Scientist: The target is the OB-fold domain-containing protein RecQ mediated genome instability protein 1, from Debaryomycetaceae: MSEIAIASSNSFDSAKYVSESASVTKEPVLFHILHIINISKSRLSQRDDWLEYSDPNSASVDRLNKSKKMVREVNIDDDGPIVSAFDVYKLLLQDSHKNVCYAFEKEPLRFLRDQRQSTGTPLPIRLGGKLLVKKDTPVWNGVLFLENRQCTYLGVDANDPLNAQLNTGLVEKYIAILDQELKS

The starting minibinder is: MKKYLRKLLKFLEKEAKNIQKEMDNPPSYAEFFGVDPESYTKALYNEFVEIQEAIEILKKILK

Backbone model:
């Protein structure tokens, strides 16, 4: 039995990790990545990104992108300092037993920044990919804190029905999510 | 290093407010992910508790 098959049979019961102190996971668990949120960008900015993606006529790669570049260039020159926004992601994960938990990247996770995984959308990767989270991963109150050494990203299985469920109607879904978060 | 930690504190405080809003008005979009709304709400509550603890630790470090 492969290490991946073993991890897929394990469950992540967040109640086991509700404690007064930090803990580590006791076994490897295979998760699906259901949702990705960039907590270093405003929800409004992310909503604008989805609108731009959905309306290629108004955002057209050639003309509007050129205008946006000119405006940004002027602002950067006036400001002077190099402003680097490190993307910080949180993930909604689900194991094979339907247990869900949130995870924060404790450091920039390489698989979220891999150009070969690029979707061409505001998302850094396709939803529904499998993530192997190894034993001894930091966990507090059922929330995982992920480092690169604890993660093996396995990608999306095209035959997994979750793939179609998560990625169909993606623009409409994310605009609805962001609208609800902005209204609340 | 303190500059980075102040940035992280800012992001976490903003995210805590977002999580609080979601808990006050539970999201309808859990169904997009095929997740039971109660399971989603539990995960959200756990996240809120943890992020508040992280914020308090960072404030002490930066004091």

Where does it sit?

Colleague: Its three helices cover target strands bearing Lys90, Leu92, Tyr102, Phe104 and Trp140, the region around Ile39 and Arg43, and the helix carrying Ile177 and Glu181. Every structure, and every gain, loss or lack of change, is a computational estimate.

Scientist: Do E15Q, F33A and E47K reduce affinity?

Colleague: Yes, predicted affinity falls sharply, and no reliable pose emerges. Binder Glu15 and Glu47 originally pair with target Lys90, while binder Phe33 rests against target Leu92 and Ile177. Losing both charge pairing and aromatic bulk is probably too much.

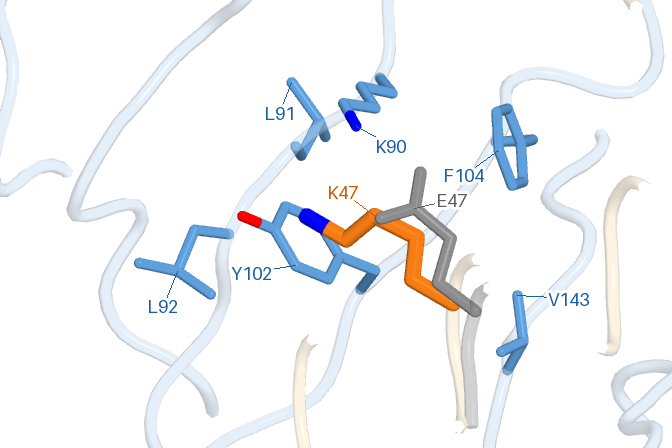
E47K, overlaid on the earlier pose near target Lys90 and Tyr102, with the old side chain gray, the new orange and target residues blue. Here and below, any dashes link polar atoms that lie close in one sampled model; only those that persist from model to model count as bonds in the text.

Scientist: Explain how K21R, Y40K and A43E change binding.

Colleague: They greatly erode predicted binding, again leaving the pose uncertain. In the starting design, helix 3's Tyr40 and Ala43 lie against target Leu92, Val100 and Tyr102, a largely nonpolar surface that probably resists buried charges. Binder Lys21 contacts target Ser184, but arginine's effect there is unclear.

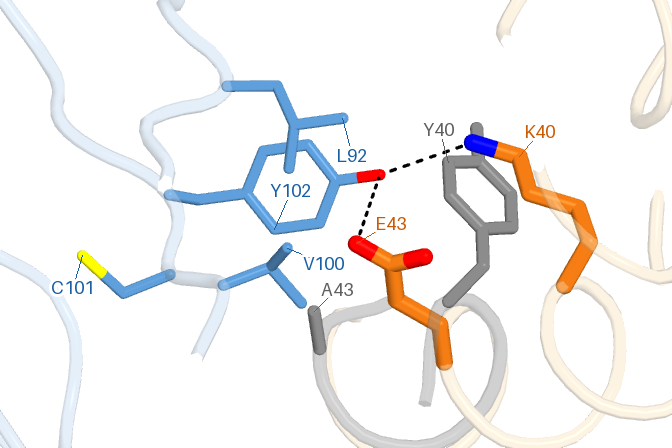
A43E and Y40K near target Leu92, Val100 and Tyr102.

Scientist: How would binding shift with Y29F, S39E and E50M?

Colleague: It would probably strengthen greatly, making this variant the current lead. In helix 3, Met50 keeps glutamate's contacts with target Trp140 and Val143 and adds Phe104 and Phe145; a flexible, nonpolar chain plausibly suits that aromatic patch. Binder Glu39 meets target Val100 more fully, while Phe29 trades a hydrogen bond to target Glu181 for contact with Ala176. No replacement earns the credit alone.

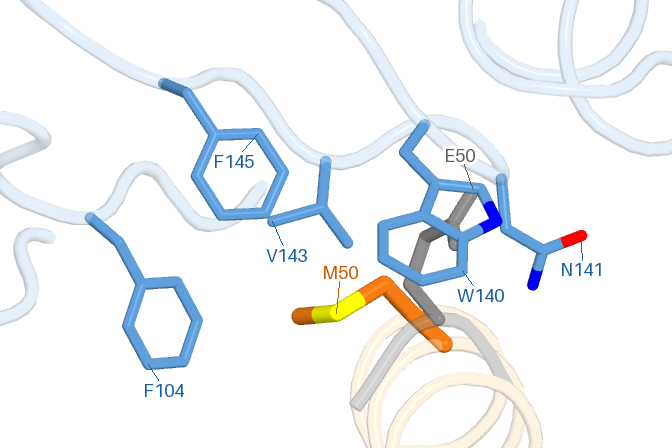
E50M among target Phe104, Trp140, Val143 and Phe145.

Scientist: What would you expect F11L, Y40L and I57Q to do?

Colleague: Probably little, so the current lead stays. Binder Leu11 keeps target Ile39 but loses Ser40, Leu40 covers target Leu92 and Tyr102, and Gln57 only grazes target Trp140. Leucine seems an adequate nonpolar substitute for either ring.

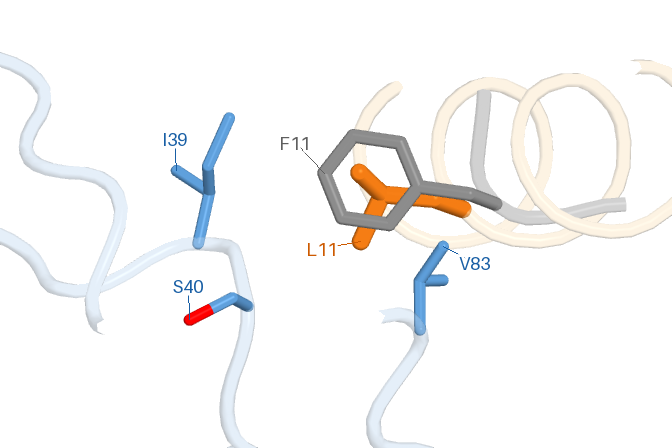
F11L near target Ile39, Ser40 and Val83.

Scientist: Do K21T, E39K and E47K reduce affinity?

Colleague: Yes, predicted affinity drops steeply. At binder position 47, a salt bridge to target Lys90 becomes a like-charge encounter, a likely cause. Binder Thr21 also loses hydrogen bonds to target Gln180 and Lys183. Binder Lys39's new bonds to target His97 and Asn99 apparently cannot compensate.

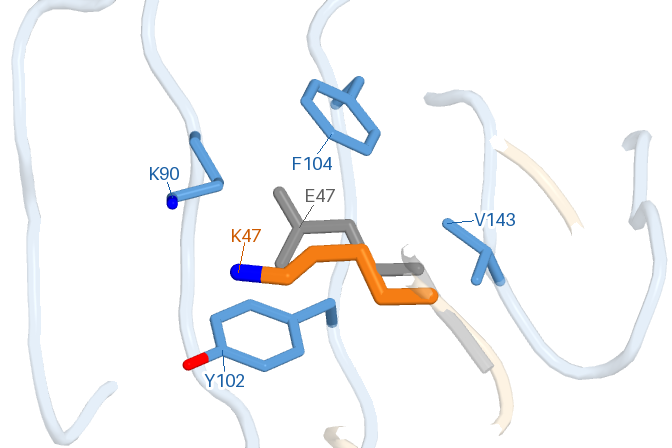
E47K beside target Lys90, Tyr102 and Phe104.

Scientist: How do helix 1's E15Q, N18V and E22L change binding?

Colleague: They leave predicted binding about as is, and aren't kept. Binder Gln15 gives up salt bridges to target Arg43 and Lys90, and contact with Ile39, but hydrogen-bonds to Arg43. Binder Val18 preserves asparagine's contacts, and Leu22 stays peripheral. Glu15's charge seems dispensable in this combination.

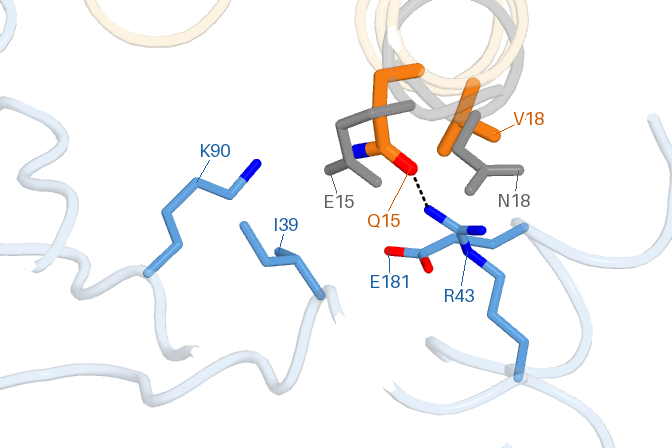
E15Q and N18V near target Arg43, Lys90 and Glu181.

Scientist: How would binding shift with F11Y, N18D and I51Y?

Colleague: It would likely weaken considerably. Binder Asp18 gains a salt bridge to target Arg43, and Tyr51 settles against target Phe104. However, binder Tyr11 leaves target Ile39 and Ser40 for Ile82, and Glu15 loses target Ile39 and Lys90. The bulkier rings may displace helix 1.

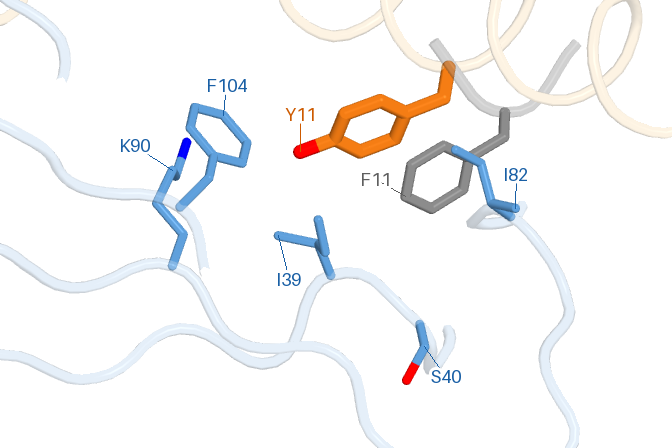
F11Y near target Ile39, Ser40 and Ile82.

Scientist: What would you expect from K7R, N25D and S28T?

Colleague: Probably stronger binding, so this becomes the current lead. Helix 2's Thr28 rests on target Gln180, where serine has no lasting contact. Binder Arg7 newly brushes target Pro81, while the loop's Asp25 still skims Gln180. Binder Phe29 and Phe32 lose target Ile177 and Lys173 respectively, so contacts don't clearly explain the gain.

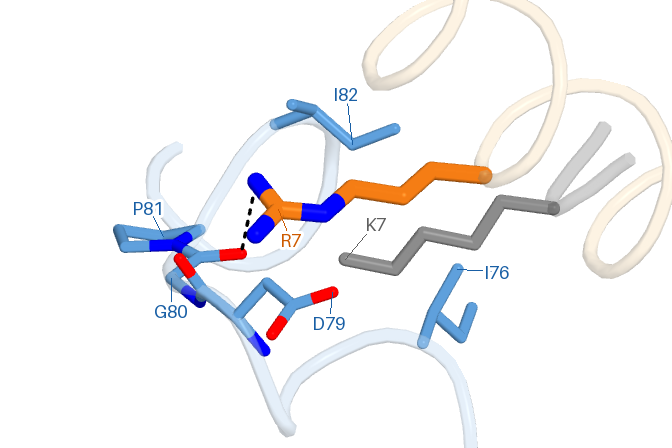
K7R near target Asp79, Pro81 and Ile82.

Scientist: Do F11I, F33Y and E56A reduce affinity?

Colleague: No, predicted affinity barely moves, and the current lead stands. Binder Tyr33 retains the ring's contacts with target His35, Leu92 and Ile177, adding a hydrogen bond to His35. Binder Ile11 keeps target Ile39 but loses Ser40 and Val83; position 56 stays clear of the target. Small effects may cancel.

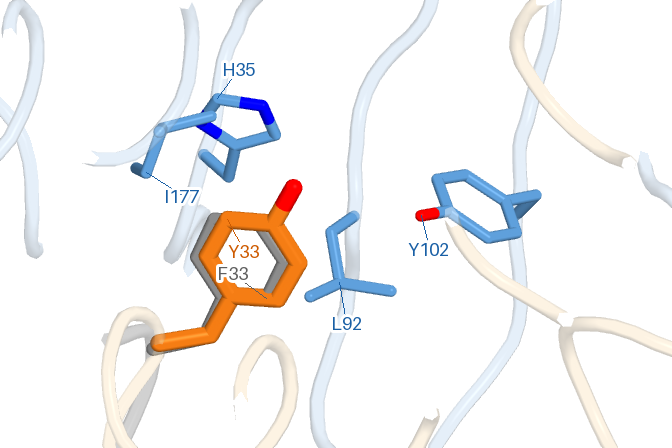
F33Y among target His35, Leu92 and Ile177.

Scientist: Explain how R7M, K21Y and E22D change binding.

Colleague: They erode predicted binding, for no obvious reason. Binder Tyr21 keeps lysine's hydrogen bond to target Lys183's backbone and adds packing, while Asp22 remains near like-charged target Glu181. Losing binder Lys21's positive charge beside those acids may matter, as may Phe11 leaving target Ile39 and position 7 leaving target Pro81.

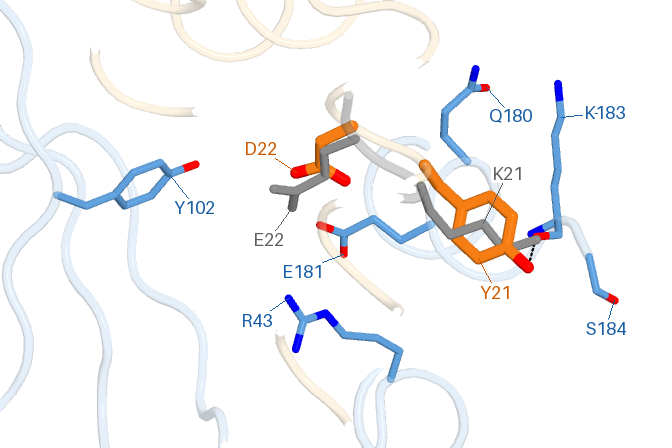
K21Y and E22D near target Glu181, Lys183 and Ser184.

Scientist: How would binding shift with F11Y, E15W and F29L?

Colleague: It would likely weaken greatly. Binder Trp15 reaches target Phe104 but forfeits the salt bridges and, unlike glutamine, makes no hydrogen bond to Arg43. Binder Tyr11 swaps its packing for a hydrogen bond to target Ile39's backbone, and Leu29 moves from target Gln180 and Glu181 to Ile177. Any of these could contribute.

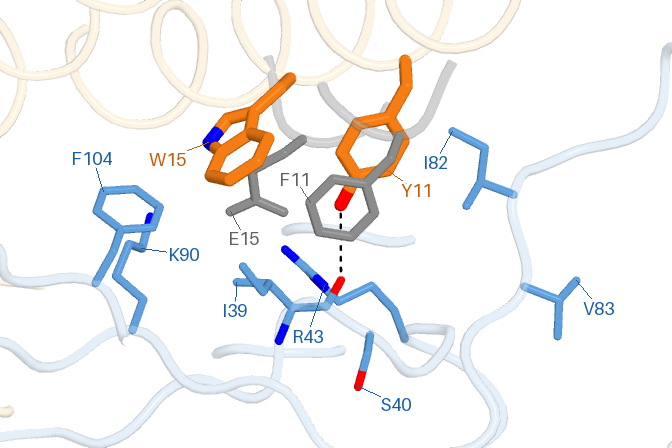
E15W and F11Y near target Ile39, Arg43 and Lys90.

Scientist: What would you expect E15D, E22Q and E39P to do?

Colleague: Probably weaken binding substantially, though the contacts change little. Binder Asp15 keeps its salt bridges while losing target Ile39, and Gln22 hydrogen-bonds to target Glu181. Binder Pro39 still meets target Val100, but proline lacks a backbone amide hydrogen and may disturb helix 3.

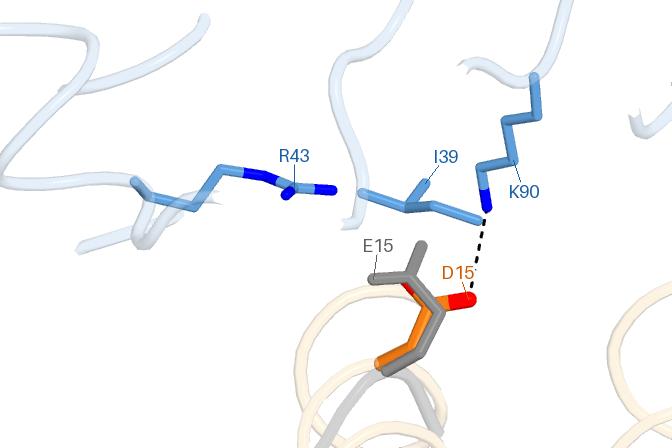
E15D near target Ile39, Arg43 and Lys90.

Scientist: Do K3E, I19V and F32M reduce affinity?

Colleague: Yes, predicted affinity falls. Binder Met32 keeps target Ala176 and Ile177 and adds Gln180, position 3 stays off the interface, and position 19 still grazes target Lys90. Those contacts don't explain it; the smaller, less rigid or differently charged residues might support the binder's fold less well.

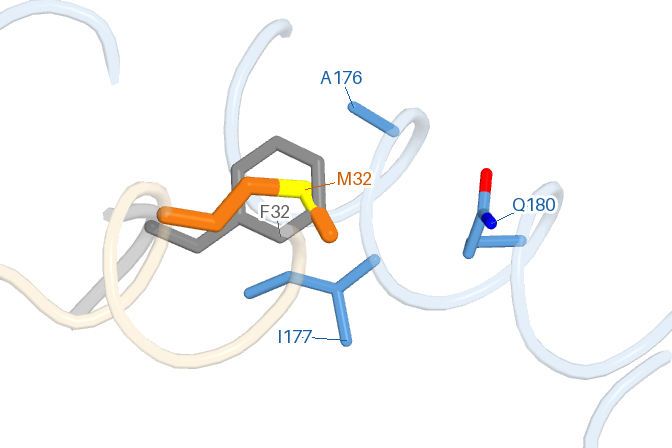
F32M against target Ala176, Ile177 and Gln180.

Scientist: How do N18P, V35I and M50D change binding?

Colleague: They severely erode predicted binding. Binder Asp50 loses target Phe104 and puts a charge among nonpolar groups, while its neighbours lose contacts with target Trp140 and Asn141. Binder Pro18 still touches target Arg43 but may kink helix 1, so the blame is uncertain. The loop's Ile35 keeps target Val100.

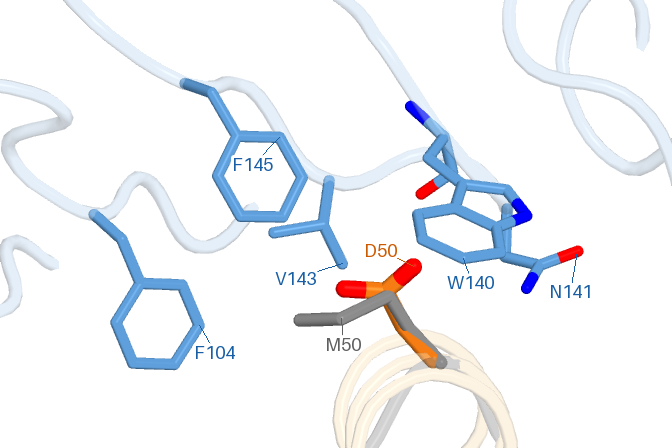
M50D among target Phe104, Trp140, Val143 and Phe145.

Scientist: How would binding shift with R7W, I19W and E22M?

Colleague: It would likely weaken markedly. Binder Trp7 gains packing against target Pro81 and Val83, and Met22 removes a like charge beside target Glu181, so the contacts don't explain this. Binder Trp19 only skims target Lys90 and Tyr102, and might crowd the binder's own core.

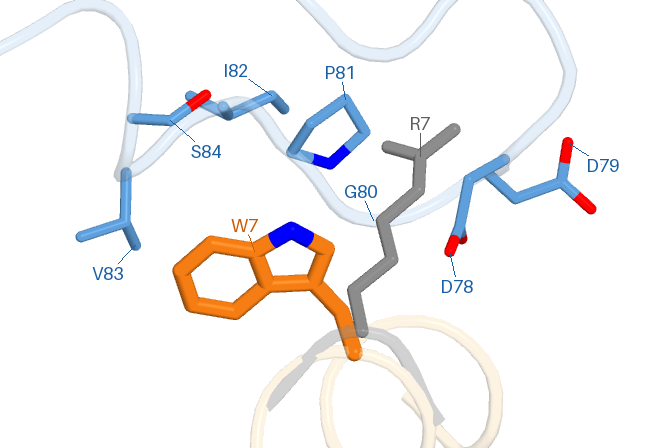
R7W near target Pro81 and Val83.

Scientist: What would you expect from R7V, T28I and F33R?

Colleague: Probably much weaker binding. Binder Arg33 keeps phenylalanine's neighbours and gains a salt bridge to target Glu181, but holding a charge against target Leu92 and Ile177 may be costly. Binder Ile28 also slips from target Gln180, and Val7 no longer reaches target Pro81.

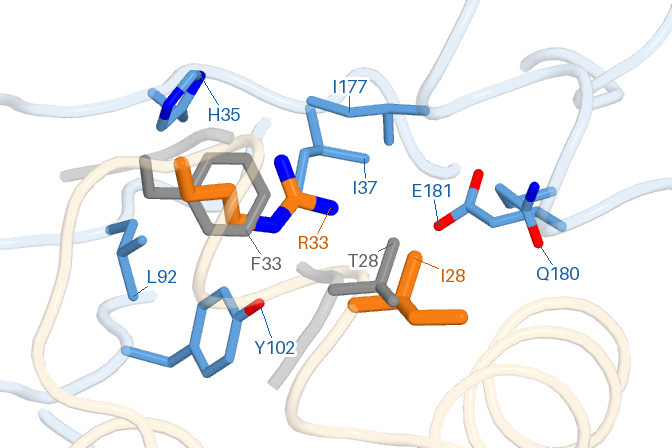
F33R and T28I near target Leu92, Ile177, Gln180 and Glu181.

Scientist: Which design is best overall?

Colleague: The current lead, predicted to bind far better than the start, carries K7R, N25D, S28T, Y29F, S39E and E50M: MKKYLRRLLKFLEKEAKNIQKEMDDPPTFAEFFGVDPEEYTKALYNEFVMIQEAIEILKKILK

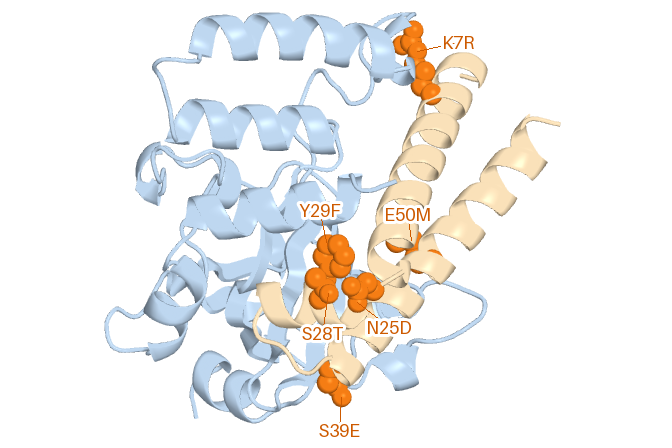
The final complex, with the target pale blue, the binder pale orange and side chains differing from the start as orange spheres.

Scientist: What does this target want from a binder?

Colleague: Replacements come in groups, so individual preferences are inferences. The predictions favor methionine at binder position 50 against target Phe104, Trp140, Val143 and Phe145, and glutamate at 47 facing target Lys90. They favor aromatic rings at binder positions 29, 32 and 33, with threonine at 28, along the target's Ile177 helix and adjoining Leu92. Binder position 40 suits tyrosine or leucine, and 43 a small nonpolar residue, over target Tyr102 and Val100. In helix 1, they favor phenylalanine, leucine or isoleucine at 11, glutamate or glutamine at 15 facing target Arg43, and lysine at 21 near target Glu181.

They disfavor charges on the nonpolar patches, lysine facing target Lys90, prolines within helices, and extra aromatic bulk on helix 1, even when a variant gains contacts.